Substitutions in a minibinder designed against an Acinetobacter RusA endonuclease

The target is a RusA family crossover junction endodeoxyribonuclease from Acinetobacter, of a class that cuts four-way DNA junctions. The site combines a helix rich in basic residues with a neighbouring strand and loops that expose hydrophobic side chains and backbone groups.

Target sequence: MNDELLWCEVLITPPSVNHYWIRGANKTNRLSKRAIHFVDVMKRFIEPAGYQGRVRVKIEYAPPDAKIRDIDNIVKPCFDALSKGGLILDDSQVDELLVKRLPSEKGGKLIIQVEKLKV

Starting 72-residue minibinder: EISERITAPKGDYNLTFGFNYFPEDNVIEVEVLFSPTKKNKKPRYLQYEYPIEEADEAREHYEELKKEYLLQ

All structures and changes in binding described here are computed predictions, not laboratory measurements.

In the starting model, the binder's second and third strands and the loop between them face target K33, R34 and H37. Its fourth strand runs alongside target V10 through T13. Residues belong to the binder unless marked as the target's.

The first mutant combines K to S at position 10 with D to S at position 25. K10, in the first strand, has no stable contact with the target, while loop residue D25 rests against target R34. The mutant ranks far lower than the starting design. S25 only grazes target R34, and N20, E29 and E31 lose contacts with the target helix. Position 25 is the likelier cause, though neither substitution is tested alone.

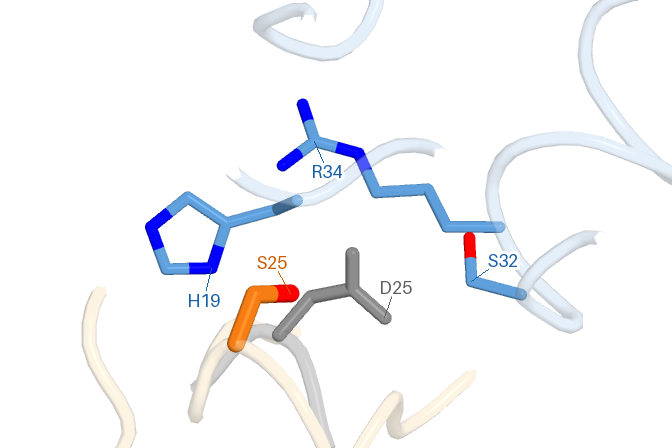
D to S at position 25, with the old side chain gray, the new one orange, and target H19, S32 and R34 blue. The close-ups each come from a single predicted structure, whose polar contacts are dashed; the text goes by what most predictions agree on, which may be fewer bonds.

E to F at position 31 replaces a third-strand glutamate that lies against target H37 and hydrogen bonds to it. This scores far below the starting design. F31 still touches the histidine but cannot form that bond. New polar contacts with target K33 and D40 appear, while N20, E24 and E29 lose interactions, suggesting that the ring shifts the binder along the helix.

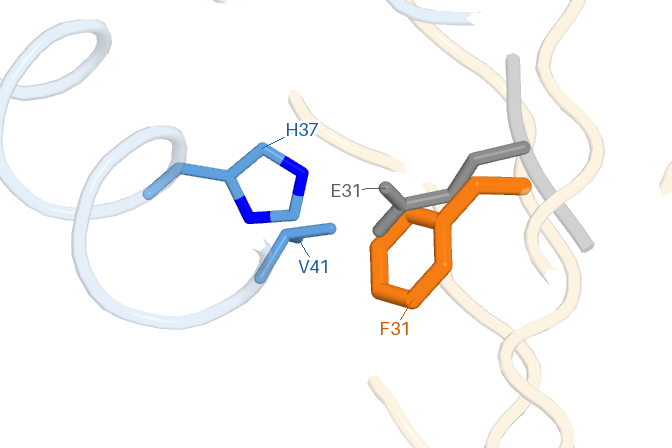
E to F at position 31, with target H37 and V41.

D to N at position 25 removes the charge from the loop residue beside target R34. The substitution is expected to enhance affinity, and this mutant becomes the best design so far. N25 keeps the arginine contact and hydrogen bonds to the backbone of target H19, while E24 gains a bond to the backbone of target K33. Unlike aspartate, asparagine can donate a side-chain hydrogen bond, which may anchor the loop.

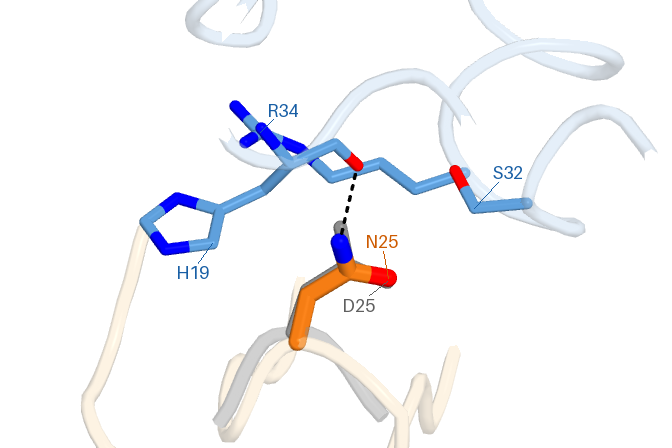
D to N at position 25, near target H19, S32 and R34.

With N25 carried forward, E to R at position 49 alters a fourth-strand residue that touches target T13 and forms a salt bridge with target R34. The mutant ranks worse. R49 still reaches the threonine but sits close to target R34 and R69, so repulsion probably replaces attraction. The E24 bond to target K33 and the Y48 contact with target K106 also disappear.

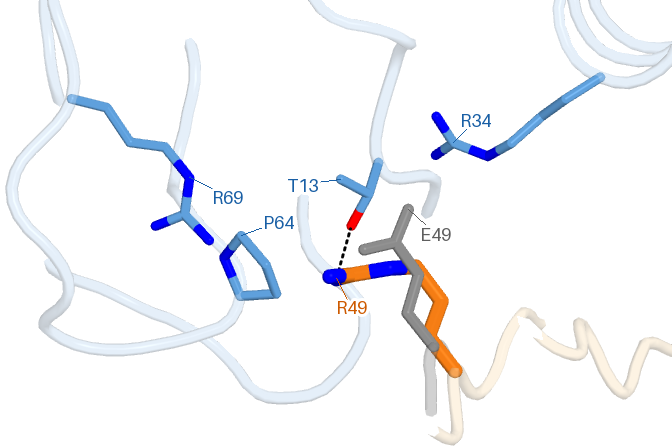
E to R at position 49, among target T13, R34, P64 and R69.

L to W at position 33 enlarges a third-strand residue that just brushes target R44. It is predicted to be damaging. W33 lies against target H37, V41 and R44, but N20 and N25 lose hydrogen bonds and E31 loses its close fit with the histidine. The bulky indole seems to gain its contacts at its neighbours' expense.

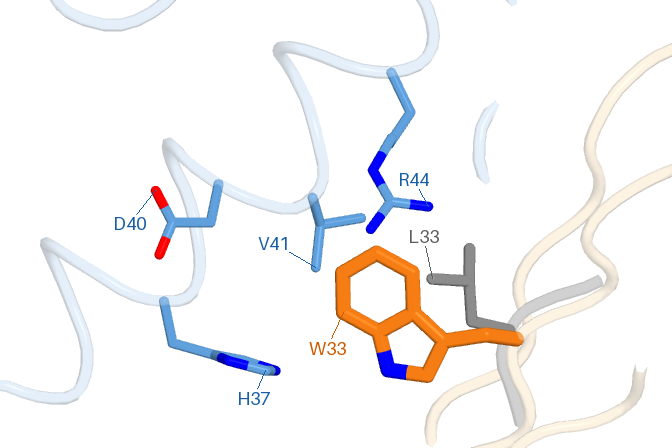
L to W at position 33, facing target H37, D40, V41 and R44.

The next mutant pairs R to M at position 44 with H to E at position 61. Binder R44, in the fourth strand, grazes target F45, and H61, in the binder's helix, makes no lasting target contact. The ranking is essentially unchanged, and the pair is not kept. M44 and E61 are as peripheral as the residues they replace, which probably explains the tolerance.

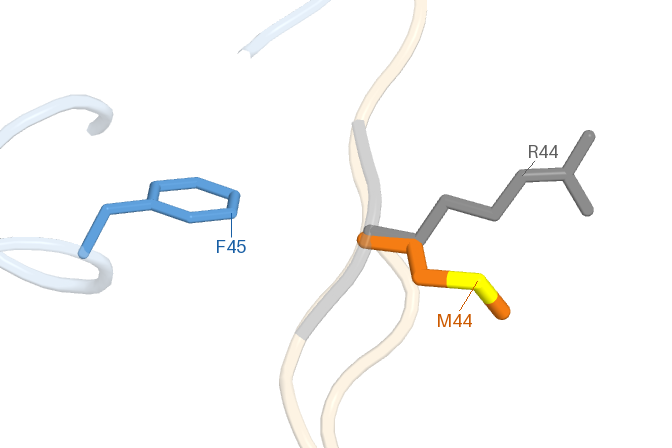
R to M at binder position 44, beside target F45.

L to I at position 46 changes the fourth-strand residue resting on target L11. The substitution is predicted to be tolerated, with no clear gain, and is not carried forward. I46 makes the same contact, as seems reasonable for a hydrophobic residue of equal size that suits a strand.

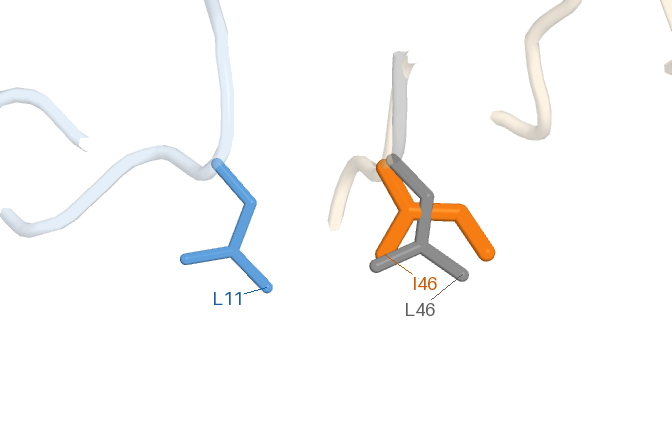
L to I at position 46, beside target L11.

R to S at position 5 comes with N to A at position 25. R5, in the first strand, lightly touches target H37, while N25 links target H19 and R34. The pair scores below the best design so far. S5 has no stable target contact, A25 hardly reaches the arginine, and E24 loses its contacts with target I22 and R30. Alanine cannot make the asparagine's hydrogen bond, so the loop may loosen, although S5 could also contribute.

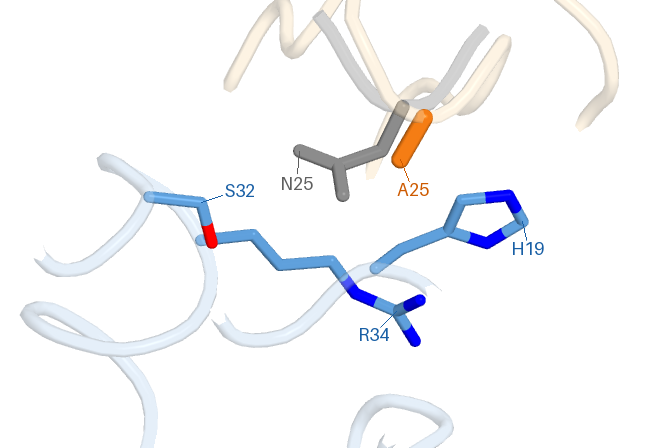
N to A at position 25, near target H19, S32 and R34.

Another mutant carries R to K at position 44 and E to R at position 49, altering the marginal contact with target F45 and the salt bridge to target R34. It is expected to reduce affinity. K44 remains marginal, and R49 again lies near target R34 and R69. Since R49 alone also ranks lower, the charge reversal is the probable cause.

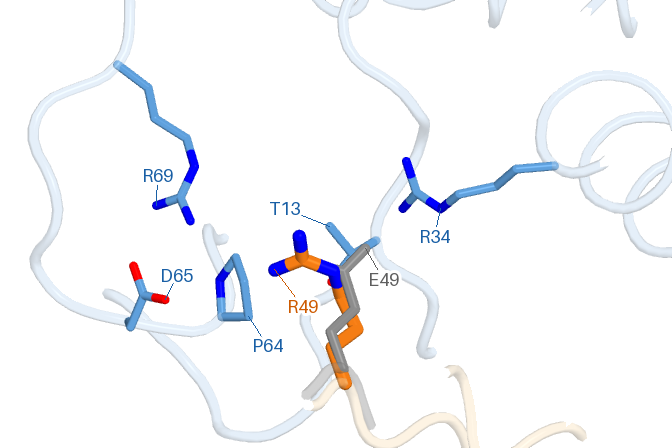
E to R at position 49, with target T13, R34, P64, D65 and R69.

F to I at position 22 is combined with Y to H at position 48. F22, in the second strand, spans target K33, R34 and H37, and fourth-strand Y48 leans on target K106. This mutant ranks far worse. Its placement on the target is too uncertain to assign contacts. Broad aromatic rings fit well against the long aliphatic stems of lysine and arginine, so either replacement could be responsible.

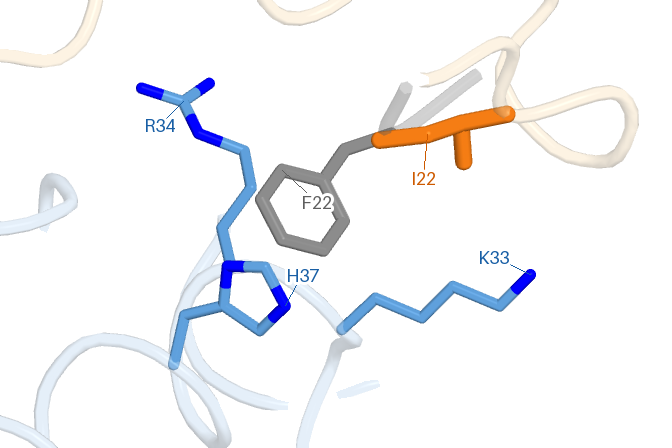
F to I at position 22, facing target K33, R34 and H37.

E to D at position 24 accompanies Y to R at position 45. Loop residue E24 touches target I22, forms a salt bridge with target R30 and bonds to the backbone of target K33. Y45, in the fourth strand, sits among target V10, I12, V41 and F45. The pair is predicted to be severely damaging, and no reliable complex emerges. A charge in that hydrophobic patch is a plausible cause, but the shorter reach of D24 may matter too.

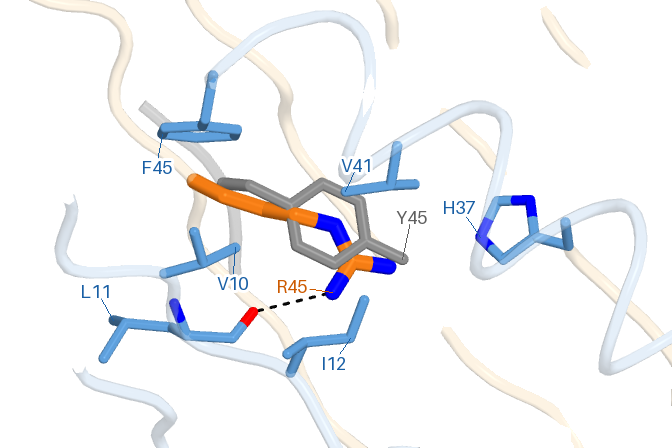
Y to R at position 45, among target V10, I12, V41 and F45.

R to M at position 44 is next joined by Y to E at position 48, changing the residues that graze target F45 and rest on target K106, respectively. The mutant ranks far lower and has no well-defined binding position. Because M44 was tolerated earlier, E48 is the stronger suspect. A possible charge pair with the lysine apparently cannot replace the tyrosine ring.

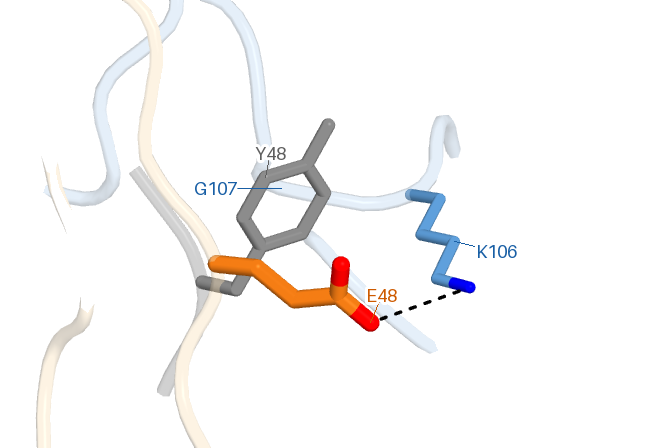
Y to E at position 48, near target K106 and G107.

F to Q at position 22 and N to M at position 25 replace the ring across target K33, R34 and H37 and the amide bonded to target H19. A large reduction in affinity is predicted, and the new contacts cannot be read with confidence. Glutamine lacks the aromatic face and methionine the amide, so both may contribute.

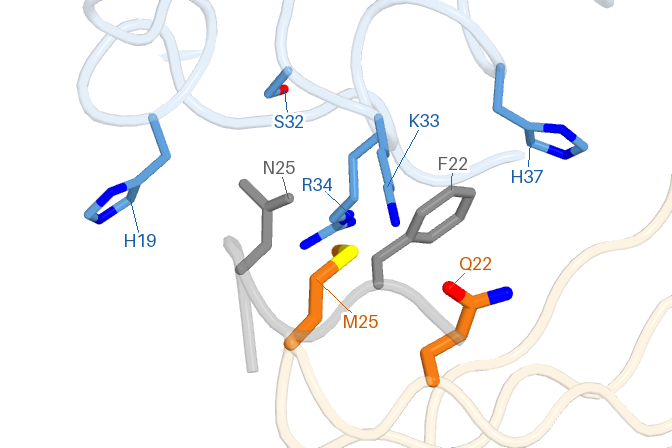
F to Q at position 22 and N to M at position 25, with target H19, S32, K33, R34 and H37.

Q to R at position 47 changes a fourth-strand residue that pairs backbone to backbone with target L11, touches target I12 and hydrogen bonds to the backbone of target T13. The mutant scores far below the best design so far, with no dependable docking geometry. The longer, charged arginine probably cannot reproduce the glutamine's fit, and nearby target R34 may repel it.

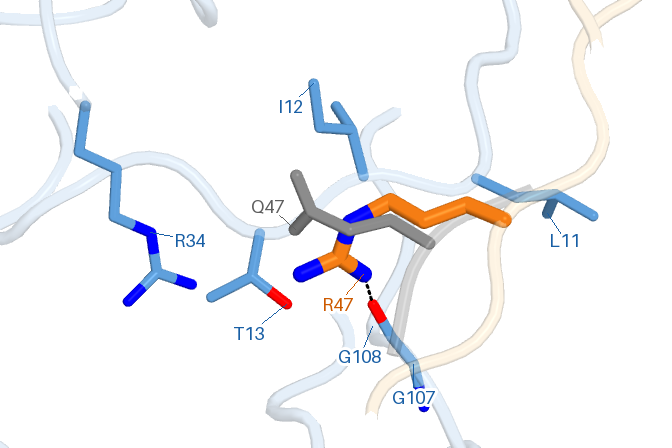
Q to R at position 47, with target L11, I12, T13 and R34.

L to P at position 46 again alters the residue lying against target L11. It ranks far worse, and the binder's placement becomes uncertain. Proline lacks a backbone amide hydrogen and restricts backbone shape, so, unlike isoleucine, it likely distorts the strand that meets the target.

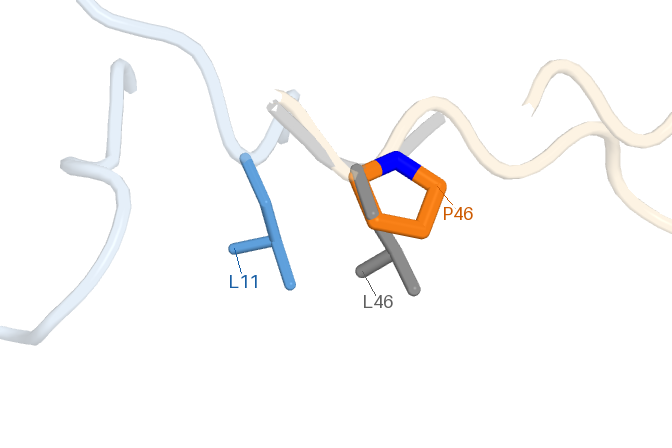
L to P at position 46, overlaid on the earlier design's pose beside target L11.

E to D at position 31 is paired with H to E at position 61. E31 touches and hydrogen bonds to target H37, whereas H61 has no persistent target contact. The combination is predicted to be advantageous, and both substitutions join N25 in the best design so far. D31 keeps the hydrogen bond without lying against the histidine, L33 settles onto target R44, and N20 loses its bond to target H37. The shorter acid may let the sheet sit closer. E61 makes no stable target contact and was part of a neutral pair earlier, which points to D31 without isolating it.

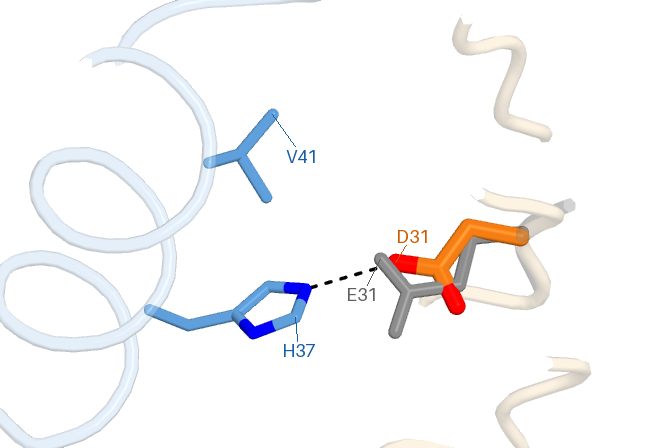
E to D at position 31, with target H37 and V41.

F to L at position 22 comes with E to Q at position 29. F22 covers target K33, R34 and H37, and third-strand E29 lies along target R34 in a salt bridge. The mutant ranks far lower than the best design so far. L22 no longer reaches the histidine, and Q29 only skims target R34 and H37. Y45 gains a hydrogen bond to target H37, while E49 loses contact with target T13. Removing the ring, the charge or both could explain the drop.

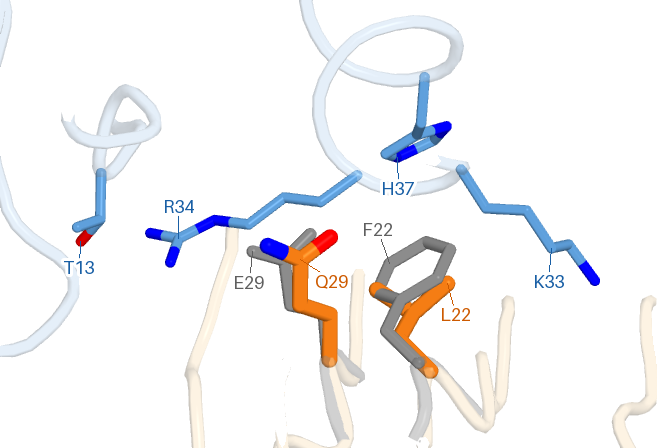
F to L at position 22 and E to Q at position 29, with target T13, K33, R34 and H37.

S to N at position 3 is combined with L to F at position 33. Loop residue S3 has no stable target contact, and L33 now rests on target R44. The pair is expected to reduce affinity sharply. N3 remains unengaged, while F33 touches target R44 and F45, and Y45 bonds to target H37. However, N25 loses its bond to target H19 and E49 its contact with target T13. As with tryptophan, extra bulk may displace the binder, though an effect of N3 is not excluded.

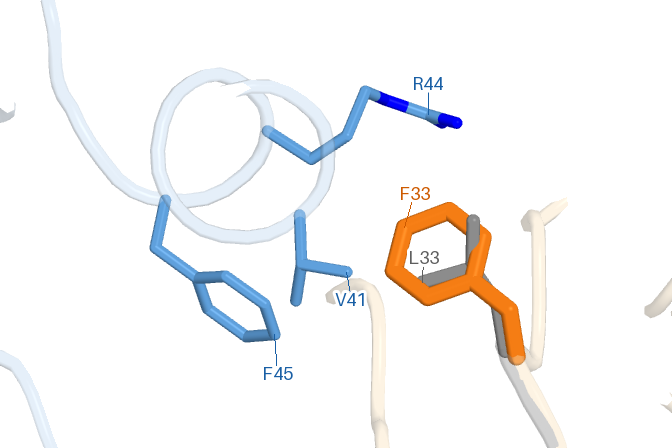
L to F at position 33, facing target V41, R44 and F45.

The best design overall carries D to N at position 25, E to D at position 31 and H to E at position 61. It ranks higher than the starting design, and its interface is predicted with confidence.

Final sequence: EISERITAPKGDYNLTFGFNYFPENNVIEVDVLFSPTKKNKKPRYLQYEYPIEEADEAREEYEELKKEYLLQ

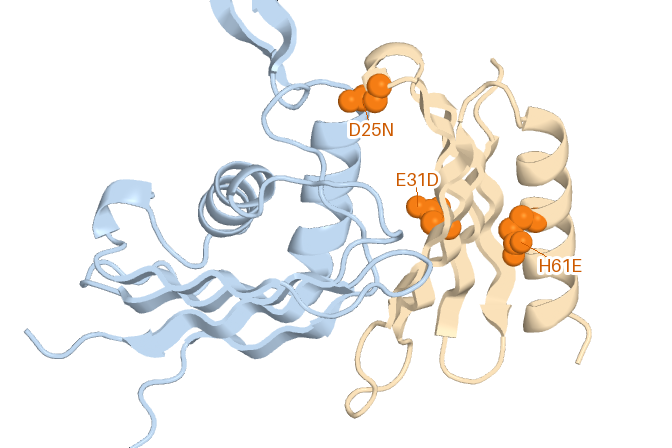
The final complex, with the target pale blue, the binder pale orange and the side chains that differ from the start as orange spheres.

Along the target's basic helix, the predictions favor an aromatic ring at position 22, acids at positions 29 and 49 for target R34, and a short acid at position 31 for target H37. In the adjoining binder loop, they favor asparagine at position 25, which reaches the target backbone, alongside glutamate at position 24 for target R30. Leucine appears large enough at position 33.

On the fourth strand, the favored pattern is tyrosine at position 45 in the hydrophobic patch, leucine or isoleucine at 46, glutamine at 47 for the target backbone, and tyrosine at 48 against target K106. Support for positions 22, 24, 29, 45 and 48, and for aspartate at 31, comes only from paired substitutions. Binder positions 44 and 61 appear permissive. The predictions disfavor arginine at 47 or 49, proline at 46, and aromatic bulk at 31 or 33, where new contacts come with the loss of existing hydrogen bonds.